Variants of an antibody Fv against a ParE-like toxin

The starting design is an antibody Fv with no reliably predicted position on its target, the ParE-like toxin of a type II toxin-antitoxin system from Caenispirillum bisanense. All structures and effects on binding described here are computed by a structure prediction model, not measured at the bench.

Target sequence: MTHLVALPRFQKAAKKMRPAEKAALHDAIRAVVADPAVGDMKVGDLAGTRVHKYRYQATQMLLAYSVSDDGGTITLQAIGTHENFYRDLKRD

Starting design: VH: EVQLVESGGGLVQPGGSLRLSCAASGFTVGSYDMHWVRQAPGKGLEWVSAINGGGGATYYADSVKGRFTISRDNSKNTLYLQMNSLRAEDTAVYYCARERKDDNLPWESKWVWGQGTLVTVSS VL: DIQMTQSPSSLSASVGDRVTITCQASQDIIYVLNWYQQKPGKAPKLLIYDADDLDTGVPSRFSGSGSGTDFTFTISSLQPEDIATYYCQQFLVYPYTFGQGTKVEIK

Folding the sequences together gives this model.
Amino acid sequence: MTHLVALPRFQKAAKKMRPAEKAALHDAIRAVVADPAVGDMKVGDLAGTRVHKYRYQATQMLLAYSVSDDGGTITLQAIGTHENFYRDLKRD
Amino acid sequence: EVQLVESGGGLVQPGGSLRLSCAASGFTVGSYDMHWVRQAPGKGLEWVSAINGGGGATYYADSVKGRFTISRDNSKNTLYLQMNSLRAEDTAVYYCARERKDDNLPWESKWVWGQGTLVTVSS
Amino acid sequence: DIQMTQSPSSLSASVGDRVTITCQASQDIIYVLNWYQQKPGKAPKLLIYDADDLDTGVPSRFSGSGSGTDFTFTISSLQPEDIATYYCQQFLVYPYTFGQGTKVEIK
Repeated sequence: MTHLVALPRFQKAAKKMRPAEKAALHDAIRAVVADPAVGDMKVGDLAGTRVHKYRYQATQMLLAYSVSDDGGTITLQAIGTHENFYRDLKRD
Repeated sequence: EVQLVESGGGLVQPGGSLRLSCAASGFTVGSYDMHWVRQAPGKGLEWVSAINGGGGATYYADSVKGRFTISRDNSKNTLYLQMNSLRAEDTAVYYCARERKDDNLPWESKWVWGQGTLVTVSS
Repeated sequence: DIQMTQSPSSLSASVGDRVTITCQASQDIIYVLNWYQQKPGKAPKLLIYDADDLDTGVPSRFSGSGSGTDFTFTISSLQPEDIATYYCQQFLVYPYTFGQGTKVEIK
């Protein structure tokens, strides 16, 4: 059974969203739960992190998450846009 | 005006079959996530099934998986629930519901429900 | 599956009272929780979506708060027309699941 955990950084970002942004995020989370491998696995400093790209209107959004070794836990780490997302993710 | 009208409920024996219909108006049924939710007499709400807008992926509660089939006919703007191998515990009012997730229509509810149709499974 | 536990199962209050209902999820659902009102013989009606956003046309005496696993629904000043059963529902993952309901009555 898949277990979800949301990190504080993720919760803060989600709390700021307007309803339509939240709806796009919900669909992205469902995609990750349905297939935890859907996000691109990152390497280097971000090894172990997957990033799922999704669209909200004209904006490409990024959902960072990790999957536990046994596949039972998905940790939602961050949401954001573009290259600043990766820089900010590395700092935390 | 957005409306959902369920029909097809009735009395059926255990092991029997029934098909519920949900006629939609004021929107295109294929464009939205559509749901069946049931409520046994005197009990709480239980989610039964969903069909996603667009691609039409389907989902079921474990209690009905393999026995119930959700579908839609976009040309008739109608959602269906085919219920096979019915059991006494399937006795409930069945509601059809539309889930809207965007904020493009702020004057419409995010969840619109029909009035329900009663299914009674009894010898 | 995510279990949703509501508290209390029922309550009685006077007109004008502040009413509070809680809902606890068995795992983190972030903010992805709705509150519904259901009057006898009627379909449910959405009041609050995404934990704290009022649905269209819903009076401002209704509010919601919380995130993660613990959520609160509040009626700031109970009115006679608020007699109903209230349900929370997570909609983060399928199967969507509801709390068992809280019946609200007037003393």

Residues are numbered sequentially along each chain, not by an antibody scheme, and the antibody's are marked heavy or light. Each mutant is built on and compared with the baseline, the best design up to that point.

1. Q: What does heavy K101Y, in CDR-H3, do to the starting design? A: The mutant ranks higher and becomes the baseline. The antibody now takes a defined position, with heavy Tyr101 against Pro19 and Ala23 of a target helix. A ring probably suits these small nonpolar residues better than a flexible, charged lysine does.

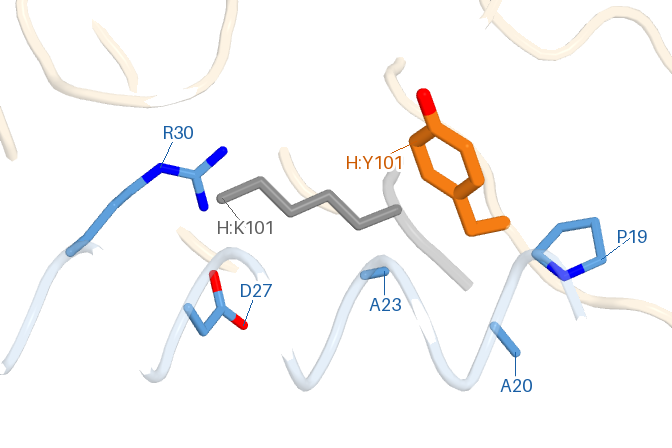
Heavy K101Y near target Pro19, Ala23 and Asp27, with the old side chain gray, the new one orange and target residues blue. Each close-up shows one of several predicted models, with close polar atoms joined by dashes; the text follows the consensus of the predictions, so the two can differ.

2. Q: How does light V93L, a longer aliphatic side chain in CDR-L3, fare? A: It ranks higher and is kept. Both residues rest against target Val33, which leucine may cover more fully. Elsewhere, heavy Asp33 no longer sits near the like-charged target Asp27, a possible benefit, although light Gln27 loses its hydrogen bond to the backbone of target Thr2 and light Ile30 leaves target Gln11.

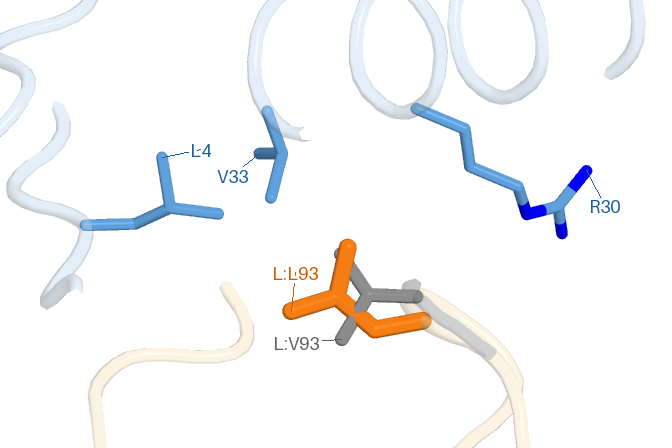
Light V93L with target Leu4, Arg30 and Val33.

3. Q: What follows from light Y96K in CDR-L3? A: This mutant ranks higher, and the lysine is carried forward. The local contacts do not explain why: a hydrogen bond to target Arg30 gives way to a positive charge beside that arginine. Changes elsewhere may compensate, as light Asp53 gains a salt bridge with target Lys15 and light Ile30 returns to target Gln11. However, heavy Lys110 and light Tyr49 leave target Pro19, and light Phe91 leaves target His26.

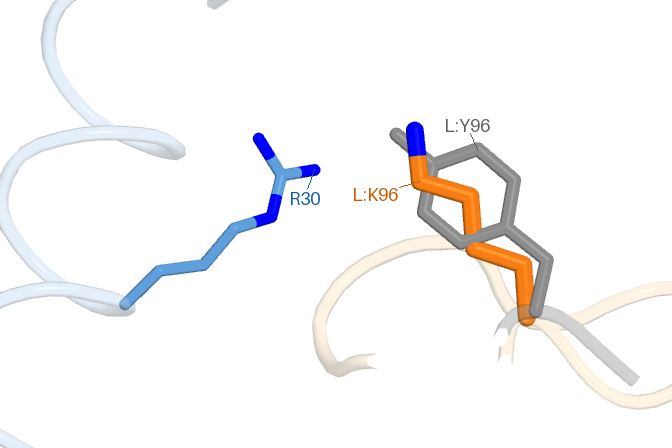
Light Y96K with target Arg30.

4. Q: Where does heavy D103Y, in CDR-H3, place the design? A: It ranks lower, so the baseline stands. Heavy Asp103 lies against target Arg18 and Pro19 and forms a salt bridge with the arginine. Tyrosine still touches that arginine but has no charge to pair with it and misses the proline, which likely accounts for the drop.

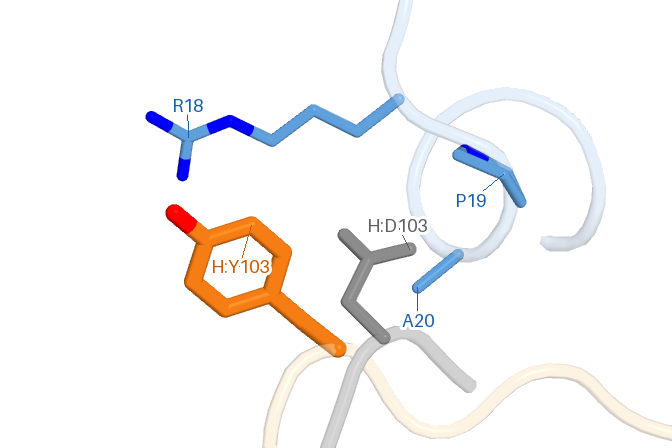
Heavy D103Y with target Arg18, Pro19 and Ala20.

5. Q: Light Y94E puts an acid in CDR-L3; what is the result? A: The mutant ranks far lower and is dropped. Light Tyr94 lies against target Arg30, whereas with glutamate the antibody cannot be reliably placed. Although an acid could pair with arginine, the broad face of the ring seems to matter more here.

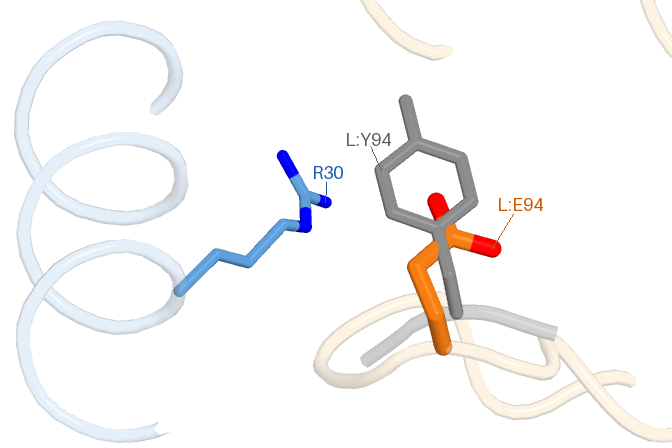
Light Y94E with target Arg30.

6. Q: How does heavy D103W compare with the baseline? A: Tryptophan ranks lower, and aspartate stays. The salt bridge and the packing at target Arg18 and Pro19 disappear, leaving a glancing contact with target Ala20. Together with the tyrosine mutant, this suggests that a small acid fits here better than a bulky ring.

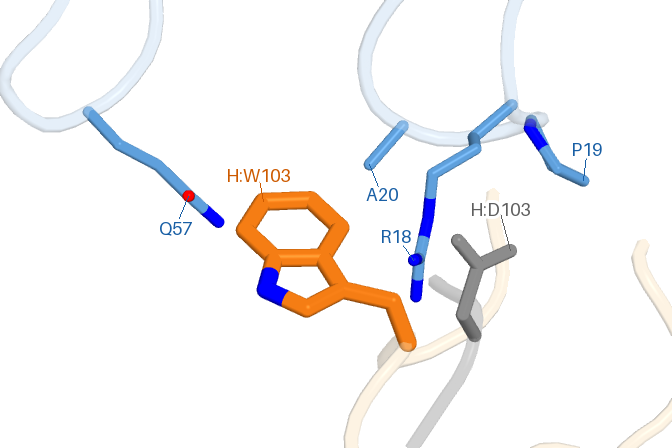
Heavy D103W with target Arg18, Pro19, Ala20 and Gln57.

7. Q: What happens when heavy Y32F removes a hydroxyl from CDR-H1? A: The ranking is essentially unchanged, and the replacement is not adopted. Neither ring makes a lasting contact with the target, so the hydroxyl presumably has little to contribute.

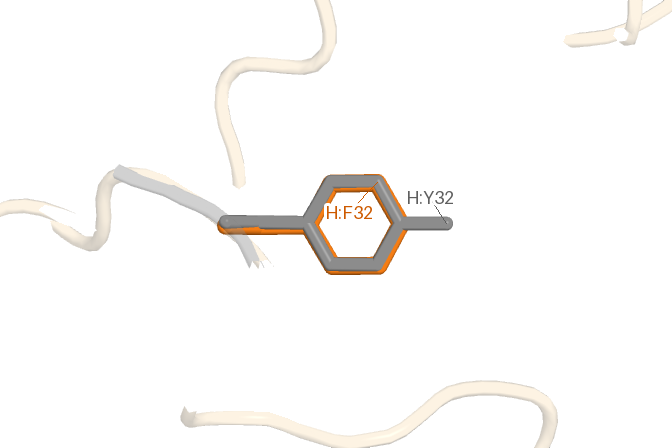
Heavy Y32F, with no target residue near enough to be drawn.

8. Q: What is the effect of light D50K, a charge reversal in CDR-L2? A: It ranks far lower and is set aside. Light Asp50 forms a salt bridge with target Lys22, and the mutant has no dependable placement. The likely cause is that an attraction becomes a repulsion between lysines.

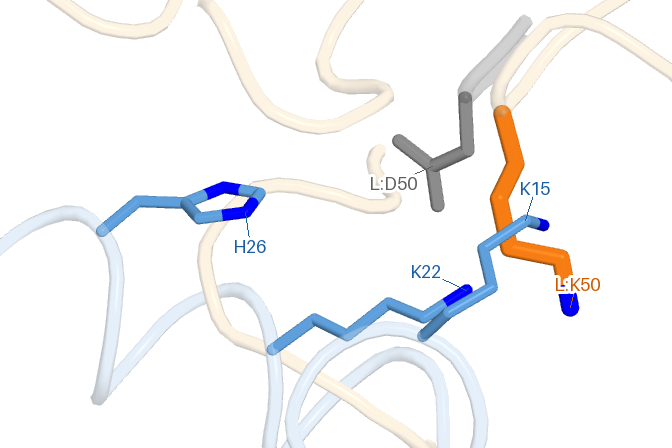
Light D50K laid onto the earlier design's pose, with target Lys15, Lys22 and His26.

9. Q: How does light Y31S/L92D, spanning CDR-L1 and CDR-L3, perform? A: The pair ranks far lower, and neither replacement is kept. In the baseline, light Tyr31 touches target Ala14, Lys15, Lys22 and His26 and hydrogen-bonds to the histidine. Light Leu92 meets target Ile29, and its backbone hydrogen-bonds to target Arg30. With small polar residues at both positions, no settled pose emerges. Lost packing is a plausible reason, but this mutant cannot separate the two effects.

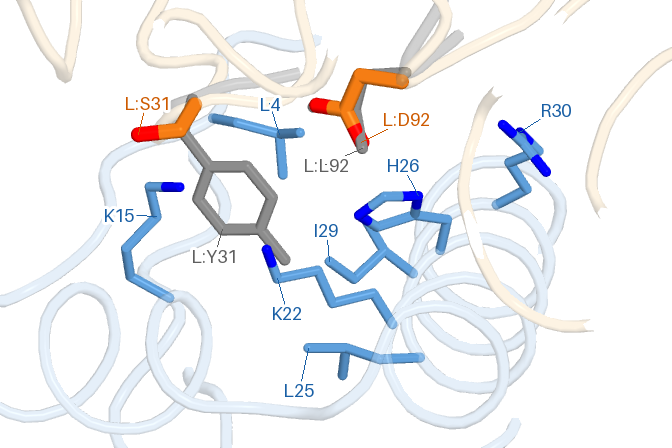
Light Y31S/L92D laid onto the earlier design's pose, with target Lys15, Lys22, His26, Ile29 and Arg30.

10. Q: What does light L93Y, an aromatic replacement in CDR-L3, bring? A: The design ranks far lower, so leucine remains. Light Leu93 sits against target Leu4 and Val33, while tyrosine leaves the antibody's position uncertain. Since leucine also outranks valine, this nonpolar patch appears to suit a medium aliphatic side chain, with tyrosine perhaps too large or too polar.

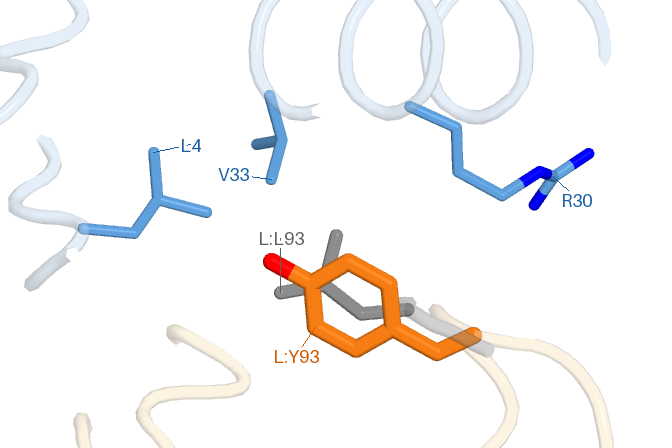
Light L93Y with target Leu4, Arg30 and Val33.

11. Q: Where does light Y31D, in CDR-L1, fall relative to the baseline? A: It ranks lower and is not retained. Aspartate makes salt bridges with target Lys15 and Lys22, but gives up the tyrosine's broad packing and its hydrogen bond to target His26. Light Ile30 also loses contact with target Ala6. Matching the charges apparently does not make up for the ring.

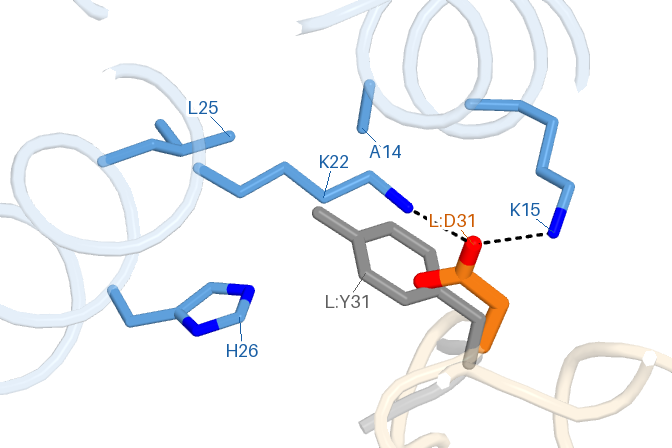
Light Y31D with target Ala14, Lys15, Lys22 and His26.

12. Q: What comes of heavy D102S/light F91P, in CDR-H3 and CDR-L3? A: The combination ranks higher and becomes the baseline. Heavy Asp102 has no consistent target contact, and serine only grazes target Pro19. Light Pro91 preserves the backbone hydrogen bond that phenylalanine makes to target Arg30. The gains lie nearby: heavy Tyr101 reaches target Lys22 and His26, and light Leu92 also meets that histidine. The loops may settle closer to the helix, though neither replacement can be credited alone.

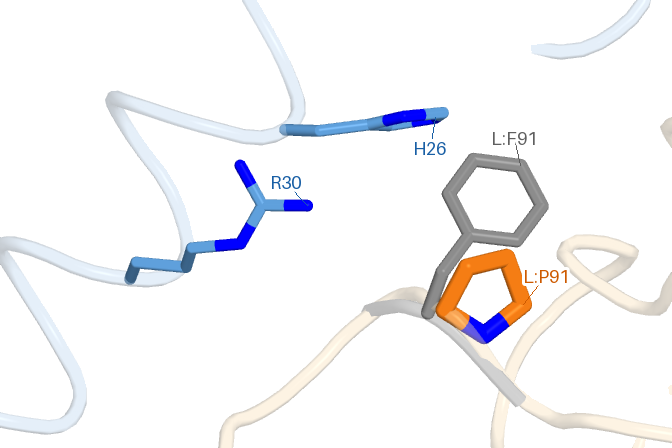
Light F91P with target His26 and Arg30.

13. Q: Light K96Y restores the starting residue in CDR-L3; how does it rank? A: Far lower, so lysine stays. The hydrogen bond to target Arg30 returns, but heavy Tyr101 loses its packing against target Lys22, as does light Tyr31 against target His26. Both comparisons at this position favor lysine despite its charge, possibly through an effect on how the wider interface sits.

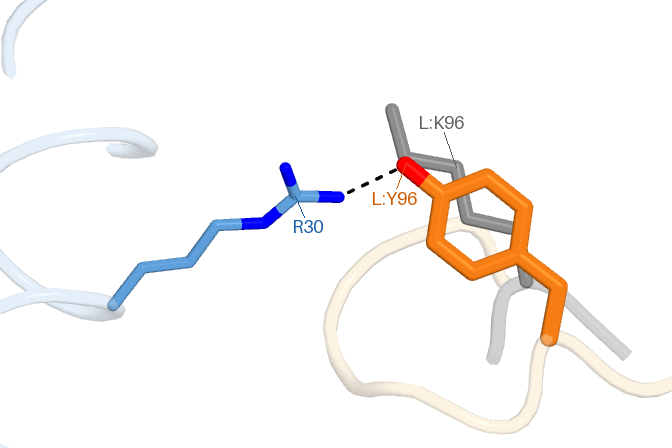
Light K96Y with target Arg30.

14. Q: What happens when light V32A shortens a CDR-L1 side chain? A: The mutant ranks lower, and valine is retained. Valine rests against target His26, which alanine scarcely reaches. Heavy Tyr101 also loses target Lys22 and His26, and heavy Asp103 loses target Pro19. New packing of light Ile30 against target Phe10 and light Asp50 against target Lys22 seems insufficient to compensate.

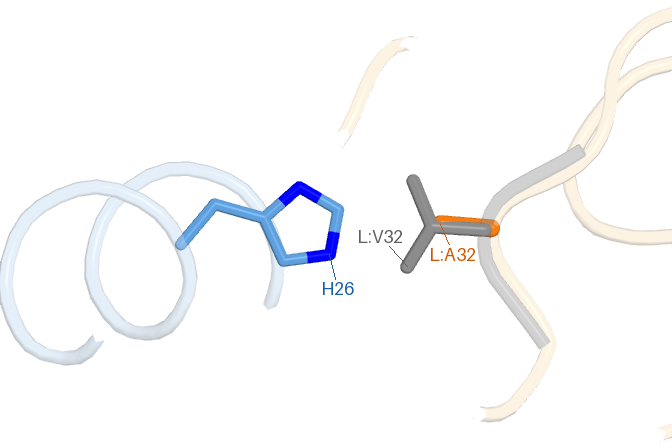
Light V32A with target His26.

15. Q: How does the design respond to light L92R in CDR-L3? A: It ranks far lower, leaving the baseline in place. Light Leu92 contacts target His26 and Ile29, with a hydrogen bond from its backbone to target Arg30. The mutant adopts a different pose, in which arginine merely brushes target Pro8. A long, positive side chain probably fits poorly on a largely nonpolar spot beside another arginine.

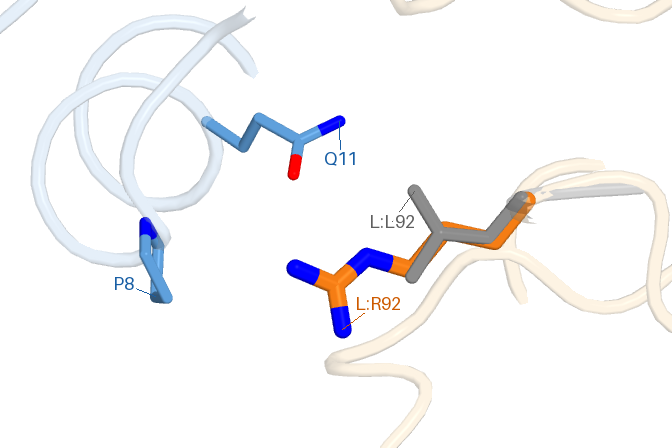
Light L92R with target Pro8 and Gln11, the old binder laid onto the new pose.

The best design is mutant 12, which carries heavy K101Y/D102S and light F91P/V93L/Y96K. It ranks far higher than the start, and its interface is predicted with confidence.

Final design: VH: EVQLVESGGGLVQPGGSLRLSCAASGFTVGSYDMHWVRQAPGKGLEWVSAINGGGGATYYADSVKGRFTISRDNSKNTLYLQMNSLRAEDTAVYYCARERYSDNLPWESKWVWGQGTLVTVSS VL: DIQMTQSPSSLSASVGDRVTITCQASQDIIYVLNWYQQKPGKAPKLLIYDADDLDTGVPSRFSGSGSGTDFTFTISSLQPEDIATYYCQQPLLYPKTFGQGTKVEIK

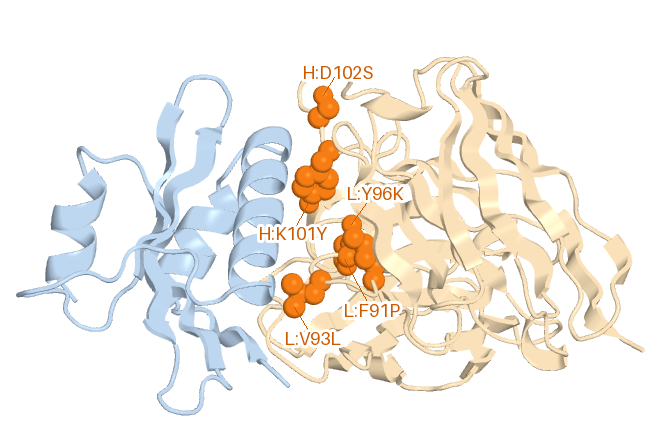
The whole final complex, with the target pale blue, the binder pale orange and side chains that differ from the start as orange spheres.

The predictions favor a binder that covers the target's helical face from Pro19 to Val33, largely with the light chain. Tyrosines suit heavy 101 and light 31, where both meet target Lys22 and His26, and light 94, against target Arg30. Aliphatic side chains fill in the rest: light Val32 at target His26, light Leu92 at target His26 and Ile29, and light Leu93 at target Leu4 and Val33. Light Gln27 and Asp28, which are never varied, add hydrogen bonds to the backbone of the target's first strand.

Acids are favored around this core. Light Asp50, Asp52 and Asp53 form salt bridges with the patch made by target Lys15 and Lys22. Heavy Asp103 is preferred to large rings beside target Arg18, although the final model shows packing there without the salt bridge. Lysine outranks tyrosine at light 96, for reasons its own contact does not reveal.

The predictions disfavor reversing the charge of light Asp50, exchanging light Tyr31 or Tyr94 for an acid, shrinking light Val32, and placing arginine at light 92 or tyrosine at light 93. On this target, an opposite charge appears to be a poor substitute for a side chain that already packs well.